# Fitting an antibody to an acidic helix and its neighbouring loop

The site on this LysM domain-containing protein from Pseudonocardiaceae poses a mixed chemical problem. A helix presents several glutamates beside an arginine and a leucine, then runs into a glycine-rich loop whose surface is largely backbone. A binder must accommodate both signs of charge and compensate polar groups for the water they lose on contact.

Target sequence: MAALAAAAISLVYLQASGISGVPDRTTTAHVQVGETLRDVAERSAPGSDPEAVAERISELNGLGGPDAVVRPGQALTVPDGLPAP

Starting antibody Fv: VH: QVQLQQPGAELVKPGASVKLSCKASGYDFLGRWMNWVKQRPGQGLEWIGNILPHNGIINYNERFKSKATLTVDTSSSTAYMQLSSLTSDDSAVYYCARLSGFTGDKDYWGQGTLVTVSA VL: EIVMTQAAPSVPVTPGESVSISCRSSKSLLYSNGNTYLYWFLQRPGQSPQLLIYRASNRFSGVPDRFSGSGSGTAFTLRISRVEAEDVGVYYCLQANPTQSTFGAGTKLELK

Folding the sequences together gives this model.
């Protein structure tokens, strides 16, 4: 009981301290000319830590980490951290 | 709170198929990989594969590619694994799990379904 | 394919002793970003596995500080200082590649 509660409290704290954690909600984004994975991360979930978002994007798309090379036009599943239209 | 619910047991005959379920709650089912793991009695964990509900992409461990079929029902937040052509080697506990991944998030495991293949 | 090897199938221990559990990978787990995606899990008797260590050396929240992970590249160690009775179970390493994850065979920690 206490250990499970402590884990839950820690997760909430991490989300609060980073403005927000990486969203679970997803969408599709296309890599623009000259963008790195970090650039995609910053525009898809600007309220979240860009390294954490890039790690999630890499995980979602089976890439080789948050510094993985991406190509213009490449479609990626990304966390959706933007306000609804 | 994240929960992964699995039925406790399935008794099946050799040569048949079984479809195991894993009902997810407490998080956005579409946005995370769902993993399946096999554990024979007294043996170690074997990763079977995963599926991303957002787009239905599946990765299989090559050893299980002809044995297991992964699907999801997004309307019910339920993942499924069908095991075909069952033999006694398929008798095991099968877990669904949302593994930690690159970011180090908390892992969540179902309680496992014990599949017993008995003549 | 990355093979994960835990050479010791079991380790007997007296409560209060320290113990190390080894894991080796057939390929380097060092990614271009400098991270090593190697994880340690504990499965206590009758329970599902639970995360202890992520990215080789980071203790997951709520895990006692007597657990520590180290190593990089292809060789990794989980150290448990001052083993307690609740530490009994099977310890697994996992290389976490979302397209192909691999568990080690496990190392059972038993009290003498």
């Amino acid at each position: 009981m206490a250990a499970l509660a402590a884990a839950a409290i820690s997760l909430v704290y991490l989300q609060a301290s980073g403005i927000s954690g990486v969203p679970d909600r997803t969408t599709t984004a296309h890599v623009q000319v000259g963008e790195t994975l970090r650039d995609v991360a910053e525009r898809s979930a600007p309220g979240s830590d860009p390294e954490a978002v890039a790690e999630r994007i890499s995980e979602l798309n089976g890439l080789g980490g948050p510094d993985a090379v991406v190509r213009p036009g490449q479609a990626l599943t990304v966390p959706d951290g933007l306000p609804a239209p | 709170q994240v929960q992964l619910q699995q039925p406790g047991a399935e008794l099946v005959k050799p040569g048949a198929s079984v479809k195991l379920s894993c009902k997810a709650s407490g998080y956005d089912f579409l946005g995370r990989w769902m993993n399946w793991v096999k554990q024979r009695p007294g043996q170690g964990l074997e990763w079977i594969g995963n599926i991303l509900p957002h787009n239905g992409i599946i990765n299989y461990n090559e050893r299980f590619k002809s044995k297991a079929t992964l699907t999801v029902d997004t309307s019910s937040s339920t993942a499924y694994m069908q095991l075909s052509s069952l033999t006694s080697d398929d008798s095991a506990v099968y877990y669904c799990a949302r593994l930690s991944g690159f970011t180090g998030d908390k892992d969540y495991w179902g309680q496992g379904t014990l599949v017993t293949v008995s003549a | 394919e990355i093979v994960m090897t835990q050479a010791a199938p079991s380790v007997p221990v007296t409560p209060g002793e320290s113990v190390s559990i080894s894991c080796r990978s057939s390929k380097s787990l060092l990614y271009s970003n400098g991270n090593t995606y190697l994880y340690w899990f504990l499965q206590r008797p009758g329970q599902s596995p639970q995360l202890l260590i992520y990215r080789a050396s980071n203790r997951f929240s709520g895990v006692p500080d007597r657990f520590s992970g180290s190593g990089s590249g292809t060789a990794f160690t989980l150290r448990i200082s001052r083993v307690e009775a609740e530490d009994v179970g099977v310890y697994y390493c996992l290389q976490a590649n979302p397209t192909q994850s691999t568990f080690g065979a496990g190392t059972k920690l038993e009290l003498k």

Every structure and binding outcome here comes from prediction, and none has been measured. Residues are numbered sequentially along each chain, not by an antibody convention. Each step makes replacements in the best design so far, called the reference.

## Step 1. Heavy-chain L52→E and Y108→M, light-chain Y37→M

Heavy-chain L52 rests against target L60, heavy-chain Y108 has no consistent target contact, and light-chain Y37 hydrogen-bonds to target E55. The predicted verdict on replacing all three is a large loss.

No reliable arrangement of the complex emerges. A charge beside a leucine and the removal of a hydrogen-bond donor are both plausible costs, but their effects cannot be separated. The starting design remains the reference.

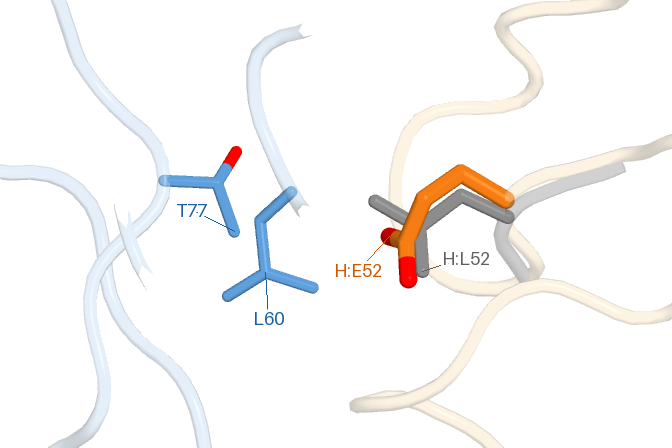
Heavy-chain L52→E is overlaid on the earlier pose near target L60 and T77, with the old side chain gray, the new one orange and the target residues blue. Here and below, any dashes link polar atoms that lie close in one sampled model; a bond that most other predictions lack is treated as absent in the text.

## Step 2. Heavy-chain G101→K and T103→N, light-chain Y31→H

Heavy-chain G101 grazes target E59, heavy-chain T103 lies against target E55 and R56, and light-chain Y31 meets target G64. Together, the replacements are predicted to hurt binding severely.

The variant cannot be placed with confidence and is dropped. Lysine may crowd a space suited to glycine, although either other change could be responsible.

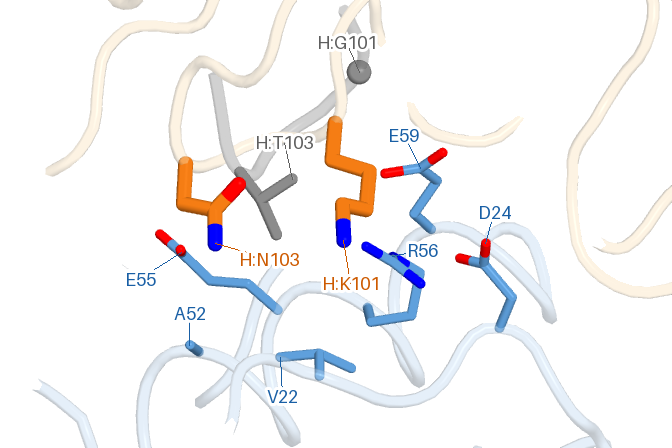
Heavy-chain T103→N and G101→K are overlaid on the earlier pose near target E55, R56 and E59.

## Step 3. Heavy-chain G31→Y, R32→Y and H54→I

In the heavy chain, G31 brushes target D24, T26 and L60. R32 forms a salt bridge with target D24 but also lies against the like-charged target R56. H54 hydrogen-bonds to target T26 and touches T27 and T77. The computed result is a large regression from the reference.

With no dependable pose, the cause is uncertain, though lost polar partners and added bulk may both contribute. The set is discarded.

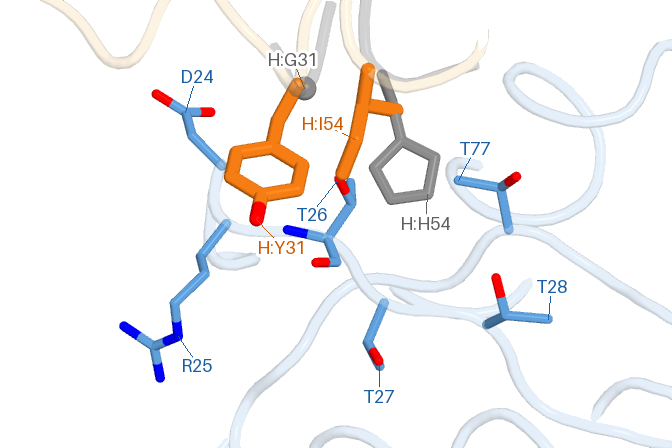
Heavy-chain G31→Y and H54→I are overlaid on the earlier pose near target D24, T26, T27 and T77.

## Step 4. Light-chain N35→K

Light-chain N35 hydrogen-bonds to target E55. Lysine at this position strengthens predicted binding.

K35 forms salt bridges with target E51 and E55. These glutamates lie about one helical turn apart, so a long, positive side chain probably benefits from reaching both. The replacement enters the reference.

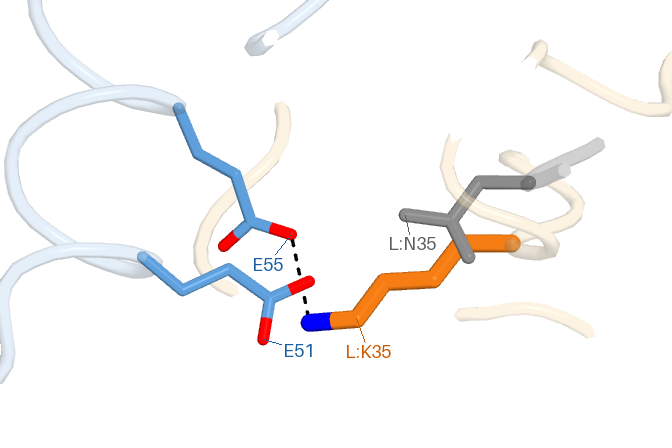
Light-chain N35→K is shown with target E51 and E55.

## Step 5. Heavy-chain G31→I

Heavy-chain G31 makes only glancing contact with target D24, T26 and L60. The bottom line on isoleucine is that predicted binding is about the same.

I31 settles against target D24 and L60, and its backbone hydrogen-bonds to target R56. The pose shifts: heavy-chain H54 bonds to the target L60 backbone and heavy-chain F102 reaches target G65 and P66. Meanwhile, heavy-chain D28 leaves target D24 and R25, and heavy-chain W33 leaves target L60. Gains and losses appear to cancel, and the reference keeps glycine.

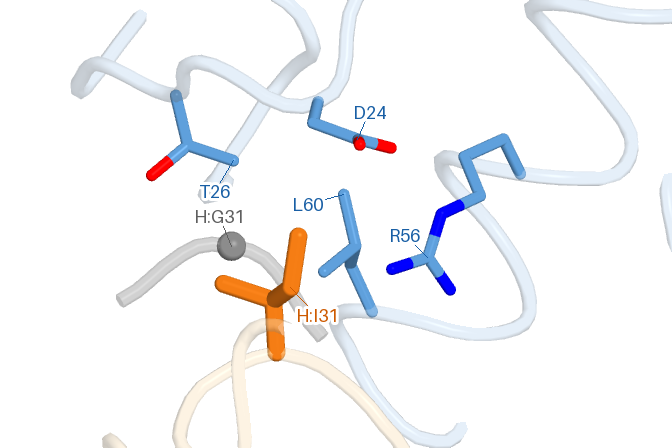
Heavy-chain G31→I is shown with target D24, T26, R56 and L60.

## Step 6. Heavy-chain D28→N

Heavy-chain D28 sits against target D24 and R25. For asparagine, the predicted verdict is a gain.

N28 keeps the same neighbours, and heavy-chain T103 picks up target S20. Asparagine resembles aspartate in shape but is neutral, so it may relieve repulsion from target D24. It is carried forward.

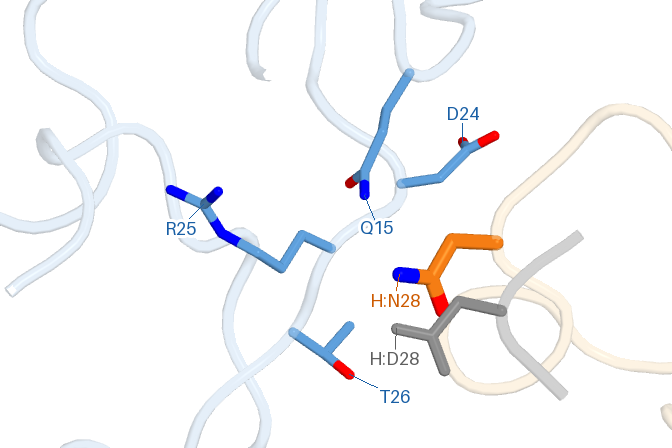
Heavy-chain D28→N is shown with target Q15, D24, R25 and T26.

## Step 7. Heavy-chain T103→Y

Heavy-chain T103 now touches target S20, E55 and R56. Tyrosine here is predicted to hurt binding badly.

No trustworthy pose is available to explain why. The larger ring may be hard to accommodate among its present neighbours, and the reference keeps threonine.

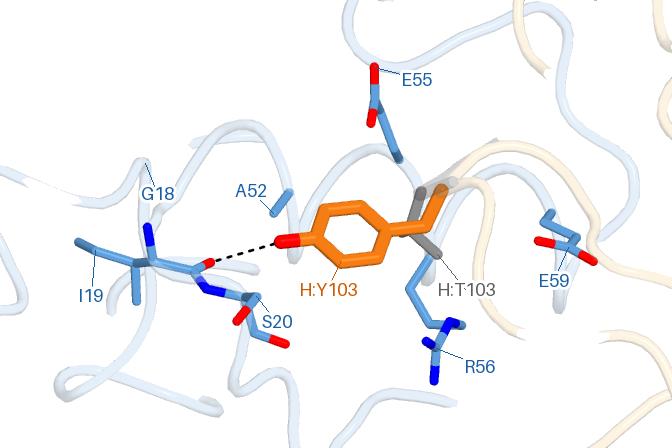
Heavy-chain T103→Y is shown with target S20, E55, R56 and E59.

## Step 8. Heavy-chain G31→N, F102→R and T103→N

In the heavy chain, G31 skims target D24, T26 and L60, and T103 meets target S20, E55 and R56. F102 covers target E55, S58 and E59, bonding to E59 through its own backbone. Replacing the three gives a steep predicted regression from the reference.

The complex has no reliable geometry, and the variant is set aside. Arginine complements an acidic helix in charge but may not substitute for an aromatic ring, an explanation this combined change cannot isolate.

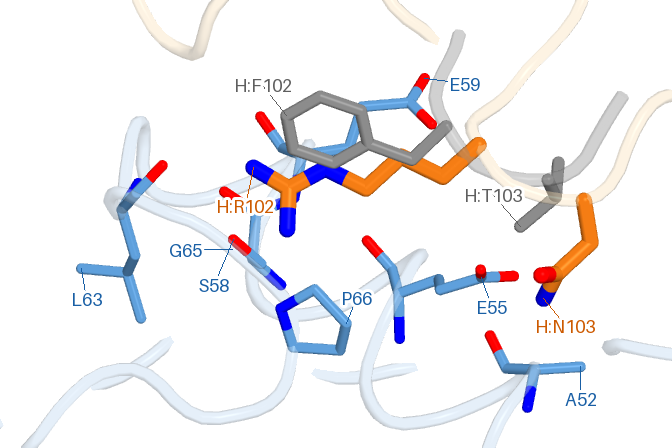
Heavy-chain F102→R and T103→N are overlaid on the earlier pose near target E55, S58 and E59.

## Step 9. Heavy-chain G31→Y, light-chain Y37→N and T99→S

Heavy-chain G31 lies at the edge of target D24, T26 and L60. Light-chain Y37 hydrogen-bonds to target E55, and light-chain T99 touches target G62. The combination greatly weakens predicted binding.

The antibody's placement is again uncertain. The shorter asparagine may fail to reach target E55, or the new tyrosine may crowd the interface. None of the three is kept.

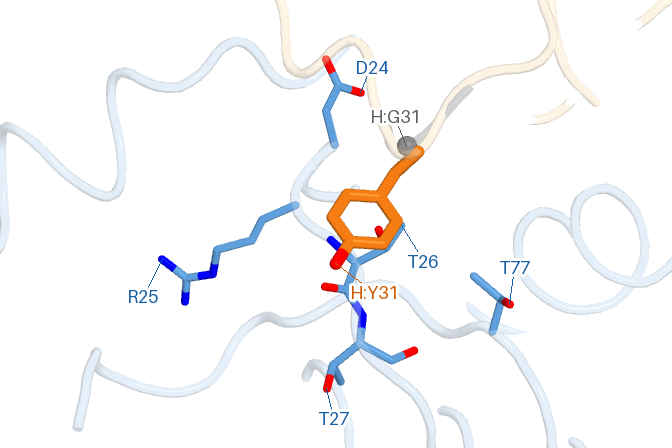
Heavy-chain G31→Y is overlaid on the earlier pose near target D24, R25 and T26.

## Step 10. Heavy-chain G31→I

Heavy-chain G31 still only brushes target D24, T26 and L60. The bottom line on isoleucine this time is improved predicted binding, and it joins the reference.

I31 again contacts target D24 and L60, with a backbone hydrogen bond to target R56. Heavy-chain H54 trades its bond to target T26 for the L60 backbone, and heavy-chain W33 moves from target L60 to G62. Light-chain N97 bonds to the target G64 backbone, while heavy-chain N28 leaves target D24.

Only heavy-chain D28→N distinguishes this variant from that of step 5, suggesting that the value of the added nonpolar contact depends on its surroundings.

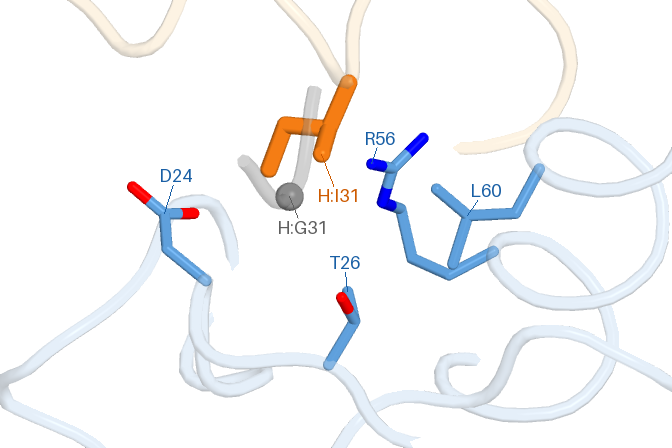
Heavy-chain G31→I is shown with target D24, T26, R56 and L60.

## Step 11. Light-chain Y31→S

In the current reference, light-chain Y31 lies against target P66 and D67. The computed verdict on serine is a large loss.

S31 scarcely reaches target D67. Heavy-chain I31 and T103 lose interactions with target R56, and light-chain Y37 no longer presses against target E55, although heavy-chain D105 gains a salt bridge to target R56. The ring on the target loop probably steadies the wider interface, and tyrosine stays.

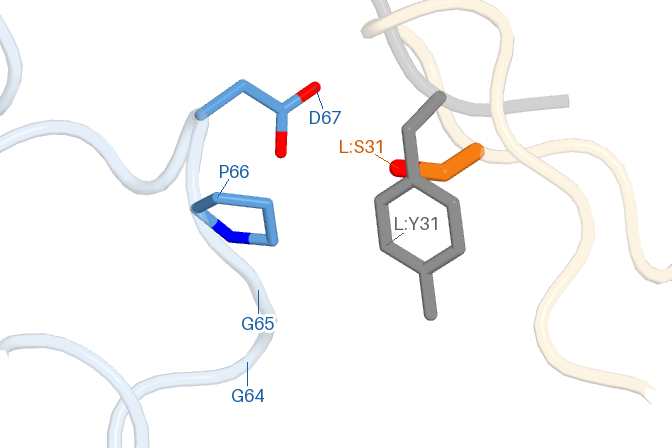
Light-chain Y31→S is shown with target G64, G65, P66 and D67.

## Step 12. Heavy-chain R32→Y and T103→Y, light-chain T99→L

Heavy-chain R32 lies against the like-charged target R56, now without its salt bridge to D24. Heavy-chain T103 also touches target R56 and bonds through its backbone to target E59. Light-chain T99 grazes target G62, L63 and G64. Together, the replacements are predicted to help binding, and all are kept.

Heavy-chain Y32 hydrogen-bonds to target D24 and rests on R56. Heavy-chain Y103 spans target V22, E55 and R56 while keeping the backbone bond, and light-chain L99 fits closely against target G62 to G64. Light-chain R55 loses its salt bridge to target E55.

Reduced repulsion and fuller packing are likely contributors. Since heavy-chain T103→Y fares badly alone in step 7, its accommodation here presumably depends on its companions or on heavy-chain I31.

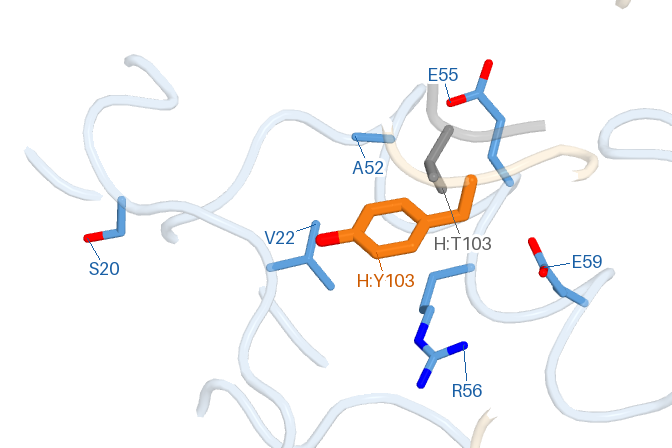
Heavy-chain T103→Y is shown with target V22, E55, R56 and E59.

## Step 13. Heavy-chain I31→L and F102→W, light-chain T36→S

Heavy-chain I31 touches target D24 and L60 and bonds through its backbone to R56. Heavy-chain F102 meets target E55, G64, G65 and P66, while light-chain T36 has no lasting target contact. The modelled result is an improvement on the reference, and all three replacements carry forward.

Heavy-chain W102 extends its coverage to target S58 and E59. Its backbone bonds to target E59 and its side chain to the target L63 backbone. Heavy-chain L31 exchanges target D24 for T26, and heavy-chain Y32 loses its bond to target D24. Light-chain S36 still makes no consistent contact. Tryptophan's broad ring and NH donor offer a plausible explanation, but the gain belongs to the set.

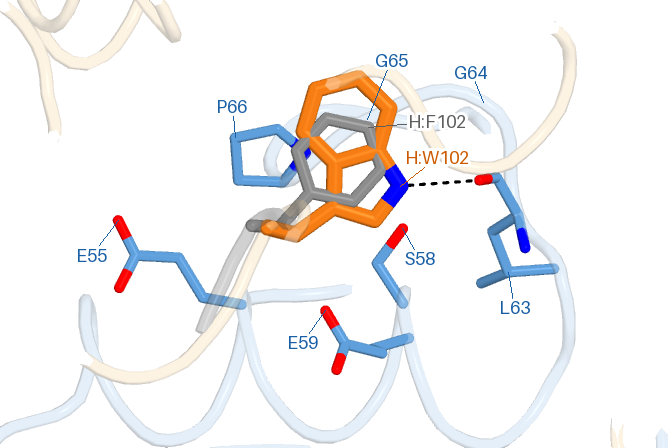
Heavy-chain F102→W is shown with target E55, S58, E59 and L63 to P66.

## Step 14. Heavy-chain W102→K

Heavy-chain W102 bridges the target helix at E55, S58 and E59 and the target loop from L63 to P66. Lysine sharply weakens predicted binding.

K102 touches only target E55, and heavy-chain G101 and Y103 lose their backbone bonds to target E59. New bonds from light-chain N33 to target E51 and E55 do not compensate. A slender cation apparently cannot replace the ring's surface, so tryptophan stays.

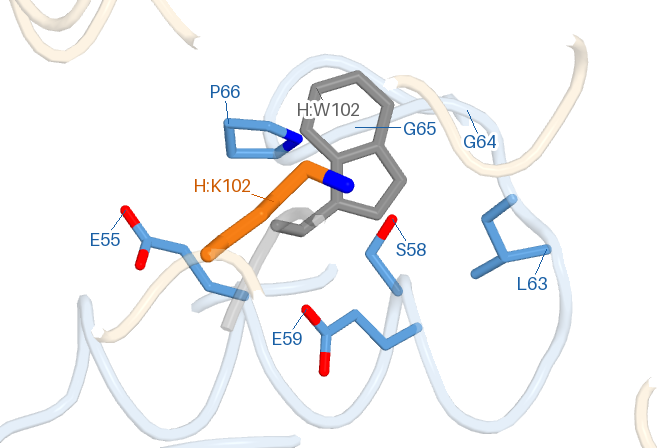
Heavy-chain W102→K is shown with target E55, S58, E59 and L63 to P66.

## Step 15. Heavy-chain W102→Y

Besides covering helix and loop, heavy-chain W102 hydrogen-bonds to the target L63 backbone. The bottom line on tyrosine is poorer predicted binding, though the loss is smaller than with lysine.

Y102 retains target E55, S58, G65 and P66 and the backbone bond to E59, but loses the L63 bond and the packing against E59 and G64. A smaller aromatic ring seems to do only part of the job. The reference is unchanged.

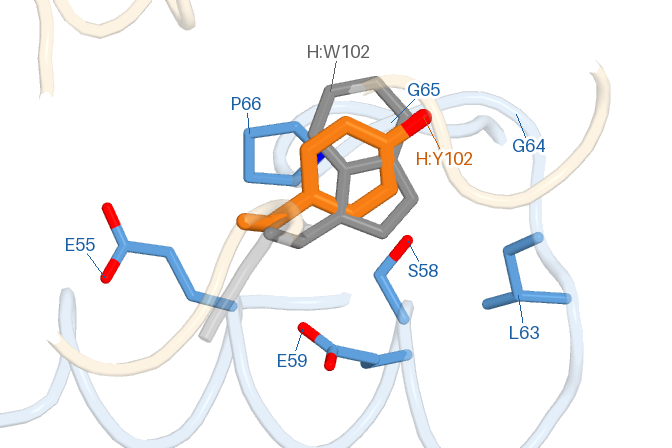
Heavy-chain W102→Y is shown with target E55, S58, E59 and L63 to P66.

## Step 16. Heavy-chain L52→W

Heavy-chain L52 rests against target L60. The predicted verdict on tryptophan is a large loss.

W52 still touches target L60, but heavy-chain L31 and H54 lose their interactions with that residue, and heavy-chain W33 leaves target G62. The extra bulk probably displaces these neighbours, and leucine stays.

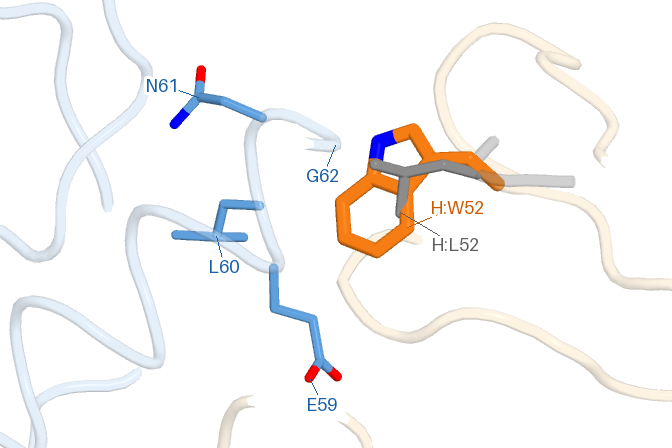
Heavy-chain L52→W is shown with target E59, L60, N61 and G62.

## The resulting design

The best design is that of step 13, predicted to bind far better than the start. It carries heavy-chain D28→N, G31→L, R32→Y, F102→W and T103→Y, with light-chain N35→K, T36→S and T99→L.

Final sequence: VH: QVQLQQPGAELVKPGASVKLSCKASGYNFLLYWMNWVKQRPGQGLEWIGNILPHNGIINYNERFKSKATLTVDTSSSTAYMQLSSLTSDDSAVYYCARLSGWYGDKDYWGQGTLVTVSA VL: EIVMTQAAPSVPVTPGESVSISCRSSKSLLYSNGKSYLYWFLQRPGQSPQLLIYRASNRFSGVPDRFSGSGSGTAFTLRISRVEAEDVGVYYCLQANPLQSTFGAGTKLELK

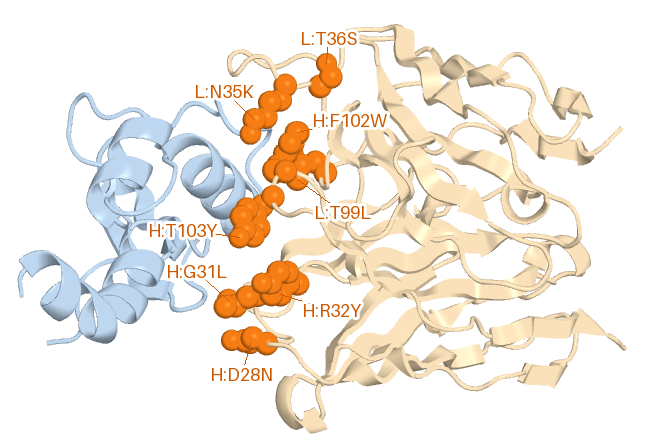
The final complex is shown with the target pale blue, the binder pale orange and the side chains that differ from the start as orange spheres.

## What this target wants from a binder

The predictions favor aromatic surface across the target's helix and loop. Heavy-chain position 102 prefers tryptophan to tyrosine and especially to lysine, while light-chain position 31 prefers tyrosine to serine against target P66 and D67. Positive charge is favored at light-chain position 35, within reach of target E51 and E55, where light-chain Y37 also supplies a hydrogen bond to E55. Near target D24, heavy-chain position 28 does better as a neutral amide than as an acid.

Around target L60, the predictions favor medium-sized nonpolar side chains at heavy-chain positions 31 and 52, with heavy-chain W33, H54 and N55 bonding to the target backbone. Heavy-chain Y32 and Y103 and light-chain L99 are supported only as a group.

The predictions discourage extra bulk at heavy-chain position 52, and trading a well-seated ring for a small or charged side chain. They also favor judging each replacement in context, since the same side chain can fare differently once its neighbours change.